# Designing a nanobody against YaaA

The target is the S4 domain-containing protein YaaA from a Caldilineaceae bacterium.

Target sequence: MEEYIKLDQFLKLARVVQTGGEAKFLIQSGEVTVNGVEETRRGRKLYHGDLVMIEGEEMLVMMHDVDEEDFDEQDTAEEDEVEQ

Starting nanobody, numbered sequentially along the chain: QVQLQESGGGLVQAGGSLRLSCAASGRTDSIAVVGWFRQAPGKEREFVATVLLSGGETVYADFVKGRFTLSRDNAKNMVYLQMNSLKPEDTAVYYCGASELLILSQRKGFYDYWGQGTQVTVSS

The two are predicted to dock like this:
Amino acid sequence: MEEYIKLDQFLKLARVVQTGGEAKFLIQSGEVTVNGVEETRRGRKLYHGDLVMIEGEEMLVMMHDVDEEDFDEQDTAEEDEVEQ
Amino acid sequence: QVQLQESGGGLVQAGGSLRLSCAASGRTDSIAVVGWFRQAPGKEREFVATVLLSGGETVYADFVKGRFTLSRDNAKNMVYLQMNSLKPEDTAVYYCGASELLILSQRKGFYDYWGQGTQVTVSS
């Protein structure tokens, strides 16, 4: 199963920011890393096991509250968001 | 509605061990993550360890260096922090926090439910 959450959505969910605009600003400032690499694209897809870090604090993405073998559905294949 | 209550704190000599417990009650089926934080006088609450209740995955702060072990007993709605090789700098009030969201987060602001804290004092 390939559930994901976009980085800007994740930062709101994780209570790092309150709005998408705040998320965009923070991500584009270069202060966020994903798996140890600076990420400036707000639409970066995050999957189970991805590690997001900001201000030296790690947040591990956990997406396994569903049966993985049952959820290999045809996705709404979302294109990567344009960063603008 | 989730209530958390810590226990197991106390006075211990350097090098000693304590086991802290975090008891959850209320709507415990909604909790996904339980974390431990600590706060020394005059300092901000800092991350110690967190665990995903469903799978048992854990994250530890770097200063733990294998001295602490986090475990859970879902049948009893308990999370335990076994602290070994305690040092005077481990002296703090220890808090457990909980969240309904599936993120193993080191950020205190992520956790919505908190216990009252339990004092751990490590004498030299």

All structures and outcomes here come from computed predictions, and none from measurement.

## 1. Positions 54 and 104

Problem: The budget covers only mutants predicted to bind better. Does serine 54 to asparagine, together with leucine 104 to methionine, qualify?

Solution: It doesn't; predicted binding falls sharply. In the starting nanobody, Ser54 in CDR2 hydrogen-bonds to target His64. Leu104 in CDR3 pairs its backbone with target Leu60 and rests against Leu60 and Met62. The mutant cannot be placed reliably on the target, and either substitution could be responsible.

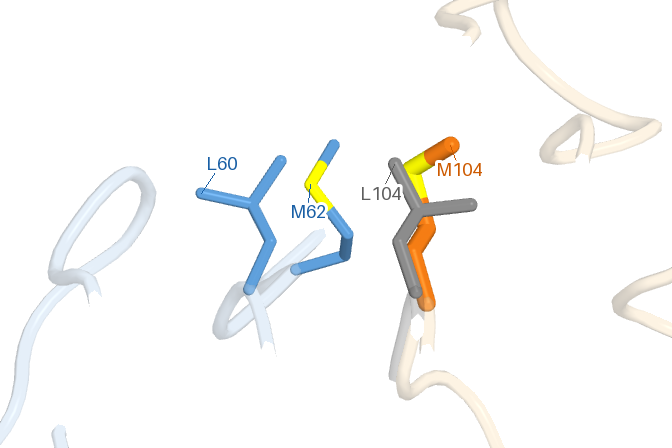
Leucine 104 to methionine beside target Leu60 and Met62, with the old side chain gray, the new one orange and target residues blue. Dashes in these pictures mark polar contacts in a single prediction; the discussion ignores those that don't recur across predictions.

## 2. Positions 54 and 55

Problem: Would serine 54 to glutamate plus glycine 55 to aspartate make a stronger or a weaker candidate?

Solution: Much weaker, by prediction. The nanobody's Ser54 hydrogen-bonds to target His64, which Gly55 only grazes, and the mutant yields no dependable complex. Adjacent negative charges may suit this acidic target poorly, or the loop may need glycine's flexibility. The pair cannot separate these possibilities.

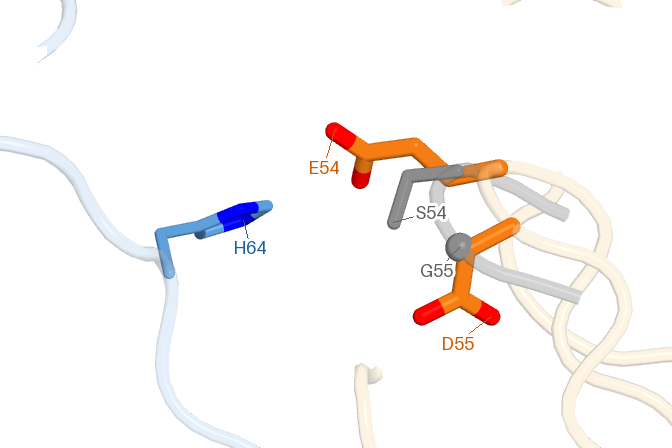
Serine 54 to glutamate and glycine 55 to aspartate near target His64.

## 3. Positions 102 and 107

Problem: Is the interaction likely to be reinforced by leucine 102 to phenylalanine with arginine 107 to serine?

Solution: No, it is predicted to be badly undermined. In CDR3, Leu102 makes a backbone hydrogen bond with target Met62 and touches Met62 and Asp65. Arg107 lies across target Val16, Ile54, Glu57 and Met59, forming salt bridges with Glu55 and Glu57. Serine is too short to cover that surface, which may matter, but the mutant's placement is uncertain and neither substitution is isolated.

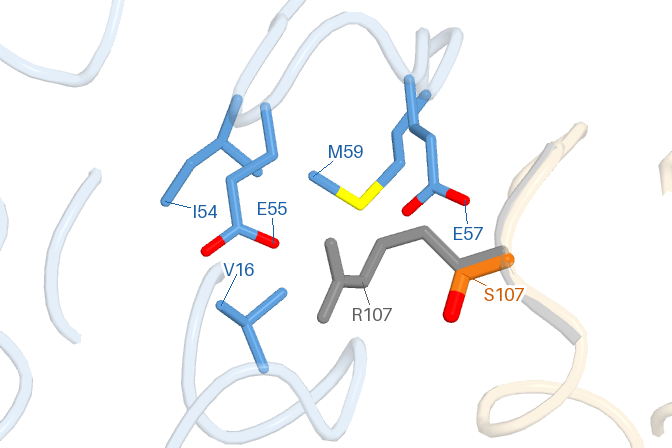
Arginine 107 to serine, laid onto the earlier design's pose, by target Val16, Ile54, Glu55, Glu57 and Met59.

## 4. Position 52

Problem: If only a predicted gain earns a place, does leucine 52 to aspartate qualify?

Solution: It qualifies; predicted binding goes up. Leu52 in CDR2 touches target Met62 and His64, while Asp52 keeps only Met62. The nanobody also loses the backbone bond from Leu102 to target Met62 and the contact of Ile103 with target Met59. A small polar group may suit the histidine's surroundings, but these contacts don't explain the gain. Asp52 is carried forward in the best design so far.

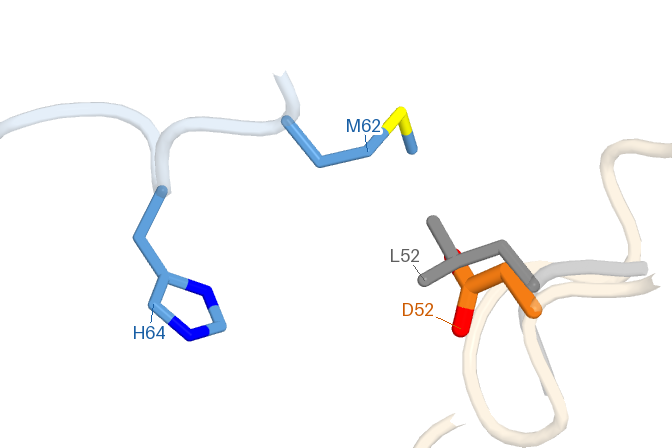
Leucine 52 to aspartate beside target Met62 and His64.

## 5. Positions 104 and 107

Problem: Is a mutant with leucine 104 to phenylalanine and arginine 107 to glutamate a stronger or a weaker candidate?

Solution: Far weaker, the prediction suggests. No credible arrangement emerges to replace the fit of Leu104 against target Leu60 and Met62, or the salt bridges of Arg107. Glutamate could be repelled by target Glu55 and Glu57, and phenylalanine could crowd the backbone pairing with Leu60. Either or both may contribute.

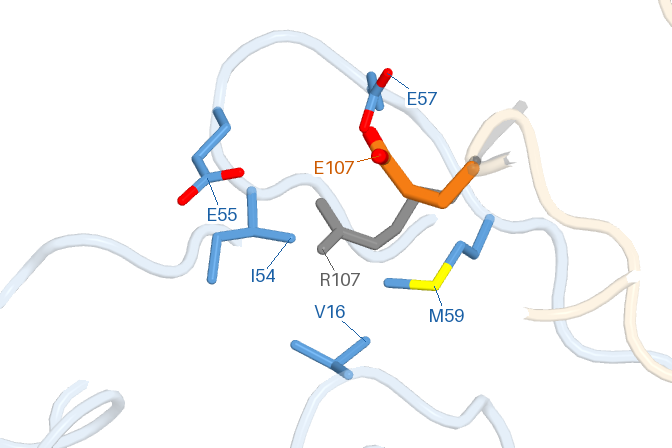
Arginine 107 to glutamate, laid onto the earlier design's pose, by target Val16, Ile54, Glu55, Glu57 and Met59.

## 6. Positions 106 and 107

Problem: Are glutamine 106 to threonine and arginine 107 to tyrosine likely to reinforce the interaction?

Solution: Yes, the modelled interaction is reinforced. Like Gln106, the nanobody's Thr106 lies against target Glu58 and bonds to its backbone, and it adds a hydrogen bond to target Glu57. Tyr107 gives up arginine's salt bridges and its contact with target Ile54, keeps Val16, Glu57 and Met59, and reaches Arg15. The nanobody's Ile103 regains target Met59.

Threonine favors extended backbones, and a ring can cover nonpolar surface, so both are plausible contributors. The credit belongs to the pair, which joins Asp52 in the best design so far.

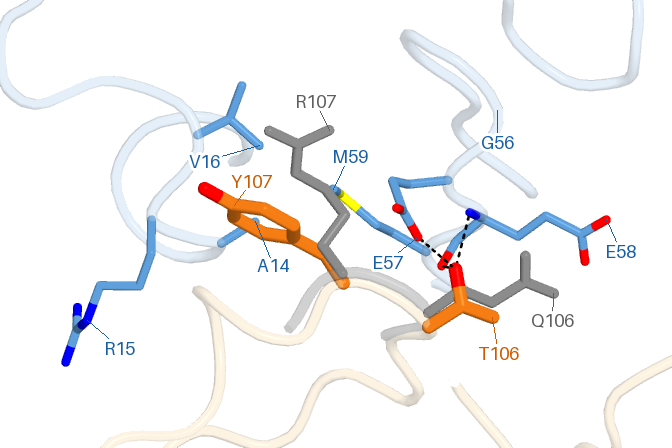
Glutamine 106 to threonine and arginine 107 to tyrosine among target Arg15, Val16, Glu57, Glu58 and Met59.

## 7. Position 54

Problem: With room only for predicted improvements, does serine 54 to isoleucine make the cut?

Solution: It doesn't; predicted binding is about flat. In the best design so far, Ser54 only brushes target His64. Ile54 sits against that histidine, while the nanobody's Asp52 loses contact with target Met62. One contact may offset the other, and serine's hydroxyl appears dispensable. Ser54 stays.

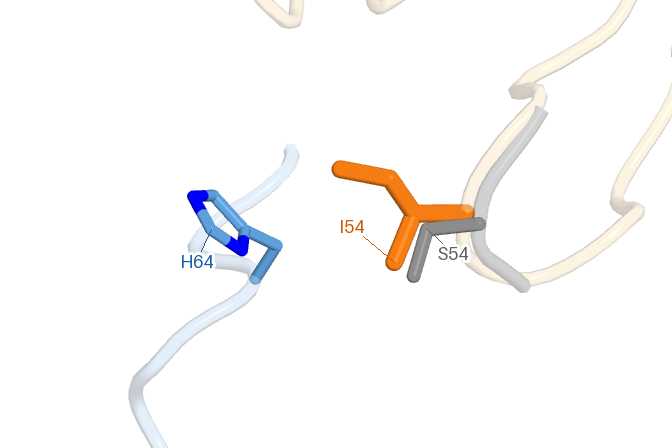
Serine 54 to isoleucine next to target His64.

## 8. Position 101

Problem: Would leucine 101 to valine give a stronger or a weaker candidate?

Solution: Stronger, according to the prediction. Leu101 in CDR3 leans on Leu13 in a target helix, whereas the shorter Val101 scarcely reaches it. Reduced contact does not explain the improvement, though a compact, branched side chain might help the loop hold its shape. Val101 enters the best design so far.

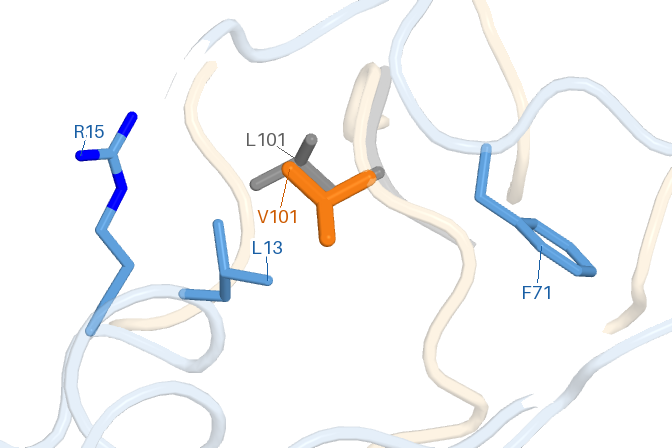
Leucine 101 to valine near target Leu13, Arg15 and Phe71.

## 9. Position 104

Problem: Is leucine 104 to proline likely to reinforce the interaction?

Solution: No, the prediction has it severely undermined, with no trustworthy placement on the target. The nanobody's Leu104 pairs with the strand at target Leu60 and fits against Leu60 and Met62. Proline lacks a backbone NH and restricts the chain, so it probably disrupts that pairing. Methionine and phenylalanine also appeared in poor mutants, hinting that leucine's shape matters too, although each had a companion substitution.

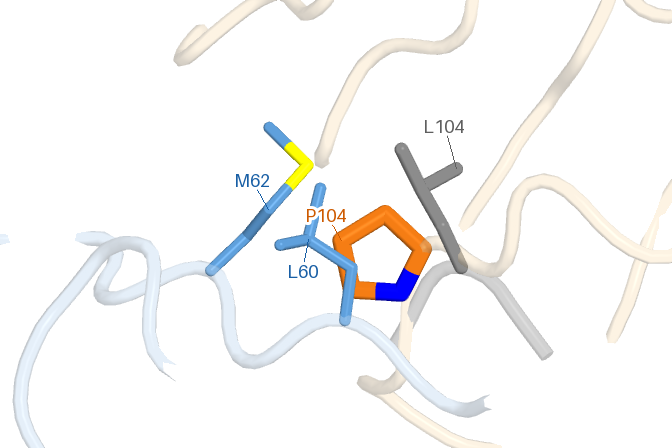
Leucine 104 to proline beside target Leu60 and Met62.

## 10. Position 109

Problem: Does glycine 109 to asparagine earn a share of a budget reserved for predicted gains?

Solution: It doesn't; expected binding hardly moves. Gly109 in CDR3 is at the very edge of contact with target Arg15, and so is Asn109. The added amide apparently finds no partner, and glycine is kept.

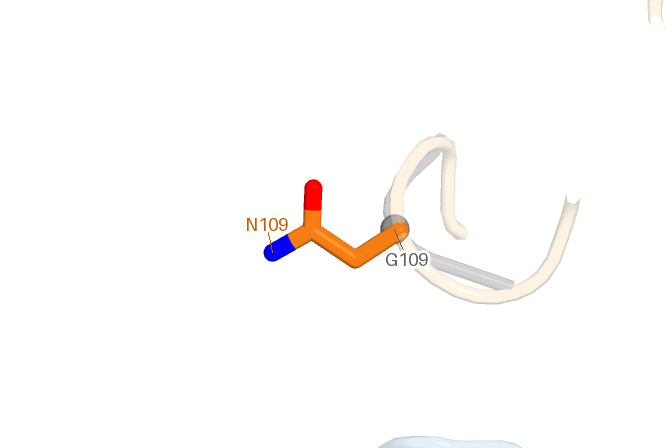
Glycine 109 to asparagine, with no target residue close enough to be drawn.

## 11. Position 102

Problem: Would the leucine 102 to serine mutant be a stronger or a weaker candidate?

Solution: Neither; it is predicted to be roughly equivalent. The nanobody's Leu102 now rests on target Met62 and His64. Ser102 still touches Met62, restores the backbone bond to it and hydrogen-bonds to His64, which the nanobody's Ser54 also comes to lie against. Polar bonds seem to compensate for the smaller nonpolar surface. Leu102 remains.

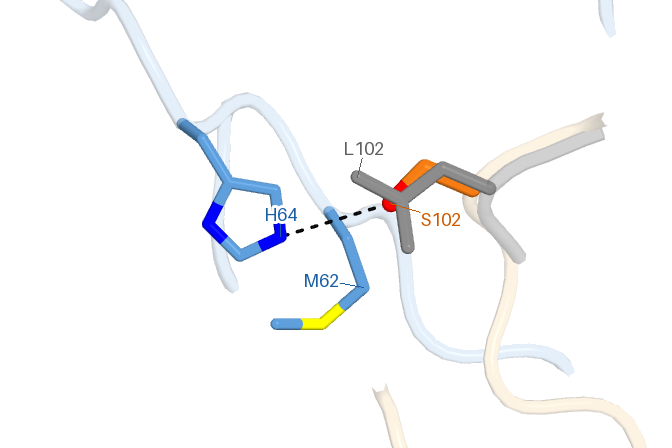
Leucine 102 to serine beside target Met62 and His64.

## 12. Position 110

Problem: Should phenylalanine 110 to tyrosine be expected to reinforce the interaction?

Solution: No, it is expected to weaken it greatly. Either ring at this CDR3 position sits against target Ala14. The nanobody's Asp52 loses target Met62, but that also happened in mutant 7 without a penalty, so the contacts leave the drop unexplained. Perhaps the added hydroxyl is crowded or buried without a partner. Phe110 stays.

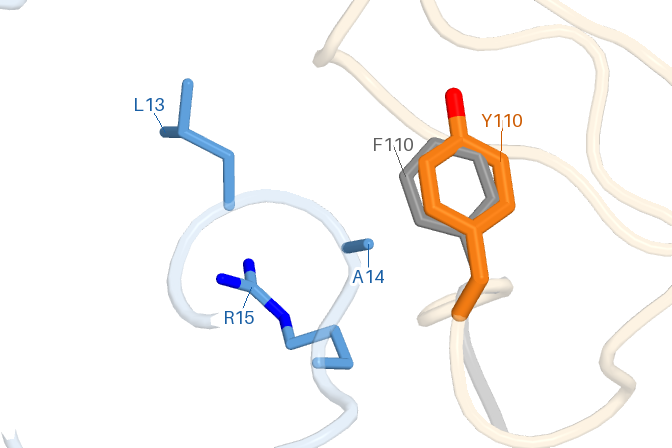
Phenylalanine 110 to tyrosine near target Leu13, Ala14 and Arg15.

## 13. Position 106

Problem: Only mutants with better predicted binding get funded. Does threonine 106 to arginine qualify?

Solution: It doesn't; predicted binding drops steeply. The nanobody's Arg106 keeps the backbone pairing with target Glu58 and forms a salt bridge with it. However, threonine's hydrogen bond to target Glu57 and its additional bond to the Glu58 backbone disappear, as does the contact of the nanobody's Asp52 with target Met62. A flexible, charged side chain seems a poor exchange for short-range bonds along the strand. Thr106 is retained.

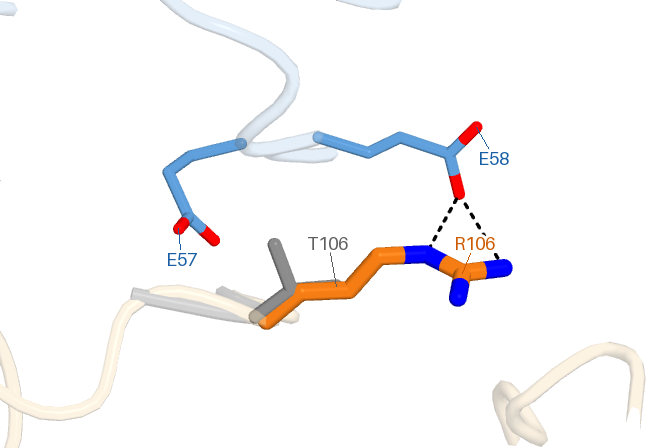
Threonine 106 to arginine beside target Glu57 and Glu58.

## 14. Position 107

Problem: Does tyrosine 107 to phenylalanine make a stronger or a weaker candidate?

Solution: Neither; the two look equivalent in the prediction. Both rings cover target Arg15, Val16, Glu57 and Met59. The mutant loses a hydrogen bond involving the backbone between position 107 and target Glu57, along with one that the best design so far makes from Asp52 to target His64. The ring appears to matter more than its hydroxyl. Tyr107 stays.

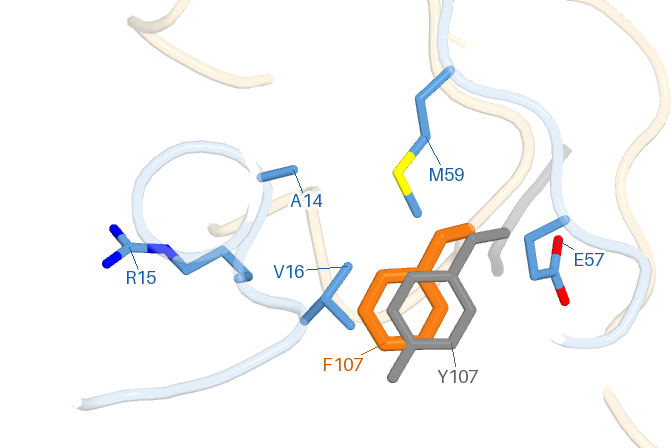
Tyrosine 107 to phenylalanine among target Ala14, Arg15, Val16, Glu57 and Met59.

## 15. Position 52

Problem: Is the interaction likely to be reinforced by aspartate 52 to leucine?

Solution: No, it is likely undermined, as modelled. Both nanobody side chains touch target Met62, but leucine cannot make aspartate's hydrogen bond to target His64. This reversal agrees with mutant 4 in favoring Asp52, which is kept. The bond may contribute, though it is absent in mutant 4 and lost at little cost in mutant 14, so it is unlikely to be the whole reason.

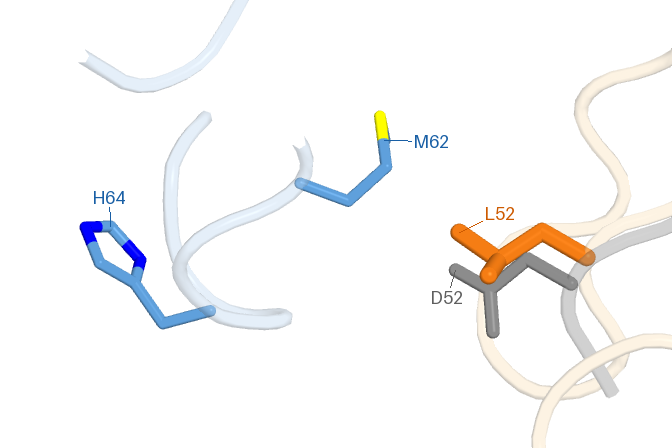
Aspartate 52 to leucine beside target Met62 and His64.

## 16. Position 109

Problem: On a budget limited to predicted improvements, does glycine 109 to aspartate qualify?

Solution: It doesn't; computed binding stays about level. A negative charge might attract target Arg15, but the nanobody's Asp109 only skims it, as glycine does, and forms no salt bridge. Together with the asparagine mutant, this suggests a position too peripheral to add much. Gly109 remains.

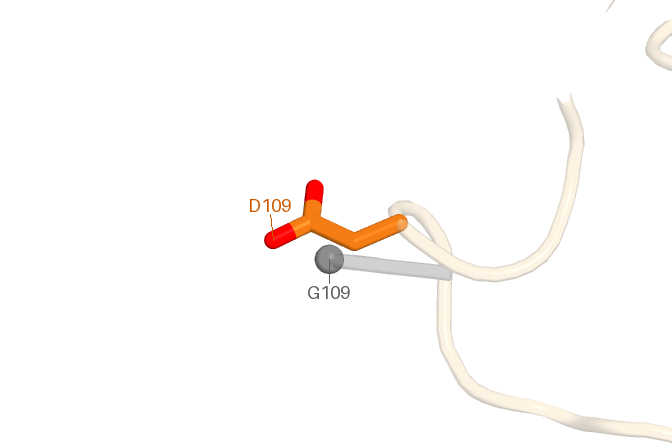
Glycine 109 to aspartate, with no target residue near enough to be shown.

## 17. Position 102

Problem: Would leucine 102 to phenylalanine, on its own, give a stronger or a weaker candidate?

Solution: Neither; predicted binding is much the same. The nanobody's Phe102 lies against target Met62 and His64 as leucine does, and its Ser54 gains contact with His64. Position 102 thus accepts small, aliphatic and aromatic side chains. That points toward Ser107 as the trouble in mutant 3, although the surrounding design has since changed. Leu102 is kept.

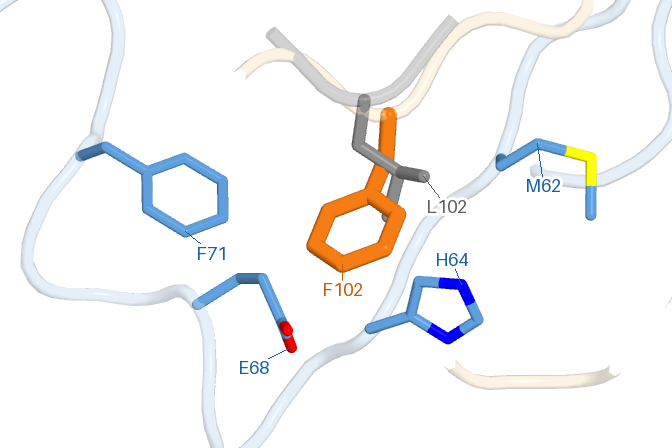
Leucine 102 to phenylalanine near target Met62, His64, Glu68 and Phe71.

## What this target wants

The best design overall: QVQLQESGGGLVQAGGSLRLSCAASGRTDSIAVVGWFRQAPGKEREFVATVDLSGGETVYADFVKGRFTLSRDNAKNMVYLQMNSLKPEDTAVYYCGASEVLILSTYKGFYDYWGQGTQVTVSS

It carries leucine 52 to aspartate, leucine 101 to valine, glutamine 106 to threonine and arginine 107 to tyrosine. It is predicted to bind far better than the starting nanobody, with a confidently modelled interface.

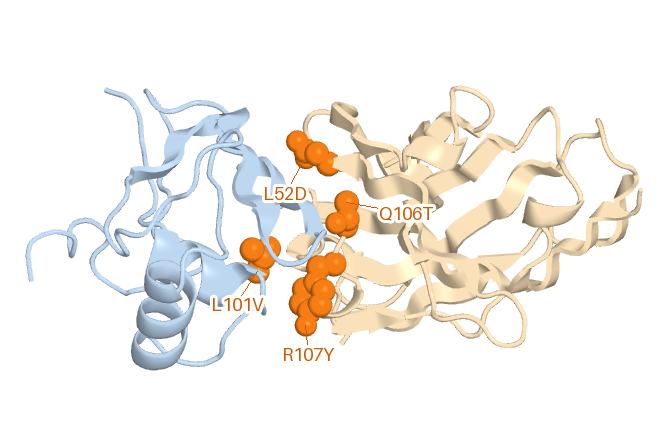
The whole final complex, with the target pale blue, the nanobody pale orange and side chains that differ from the start as orange spheres.

The predictions favor a CDR3 that pairs with the target's strand at Glu58 and Leu60, using a short polar threonine at nanobody position 106 and leucine at 104. They favor an aromatic ring at 107, over target Val16 and Met59, and phenylalanine at 110, against target Ala14. Ile103 contacts target Phe10, Leu13, Ala14 and Met59, and Asp112 forms a salt bridge with target Arg15, though neither was varied.

In CDR2, aspartate is preferred to leucine at 52, beside target Met62 and His64. At nanobody position 101, valine does better than leucine despite making less contact. Positions 102 and 109 tolerate the alternatives tried, and 54 accepts isoleucine, all without predicted gain.

The predictions argue against proline at 104, arginine at 106 and tyrosine at 110. Asparagine or glutamate at 54, aspartate at 55, methionine or phenylalanine at 104, and serine or glutamate at 107 are suspect, but were seen only in pairs. Overall, the modelled interface favors backbone pairing and well-fitted side chains over additional salt bridges.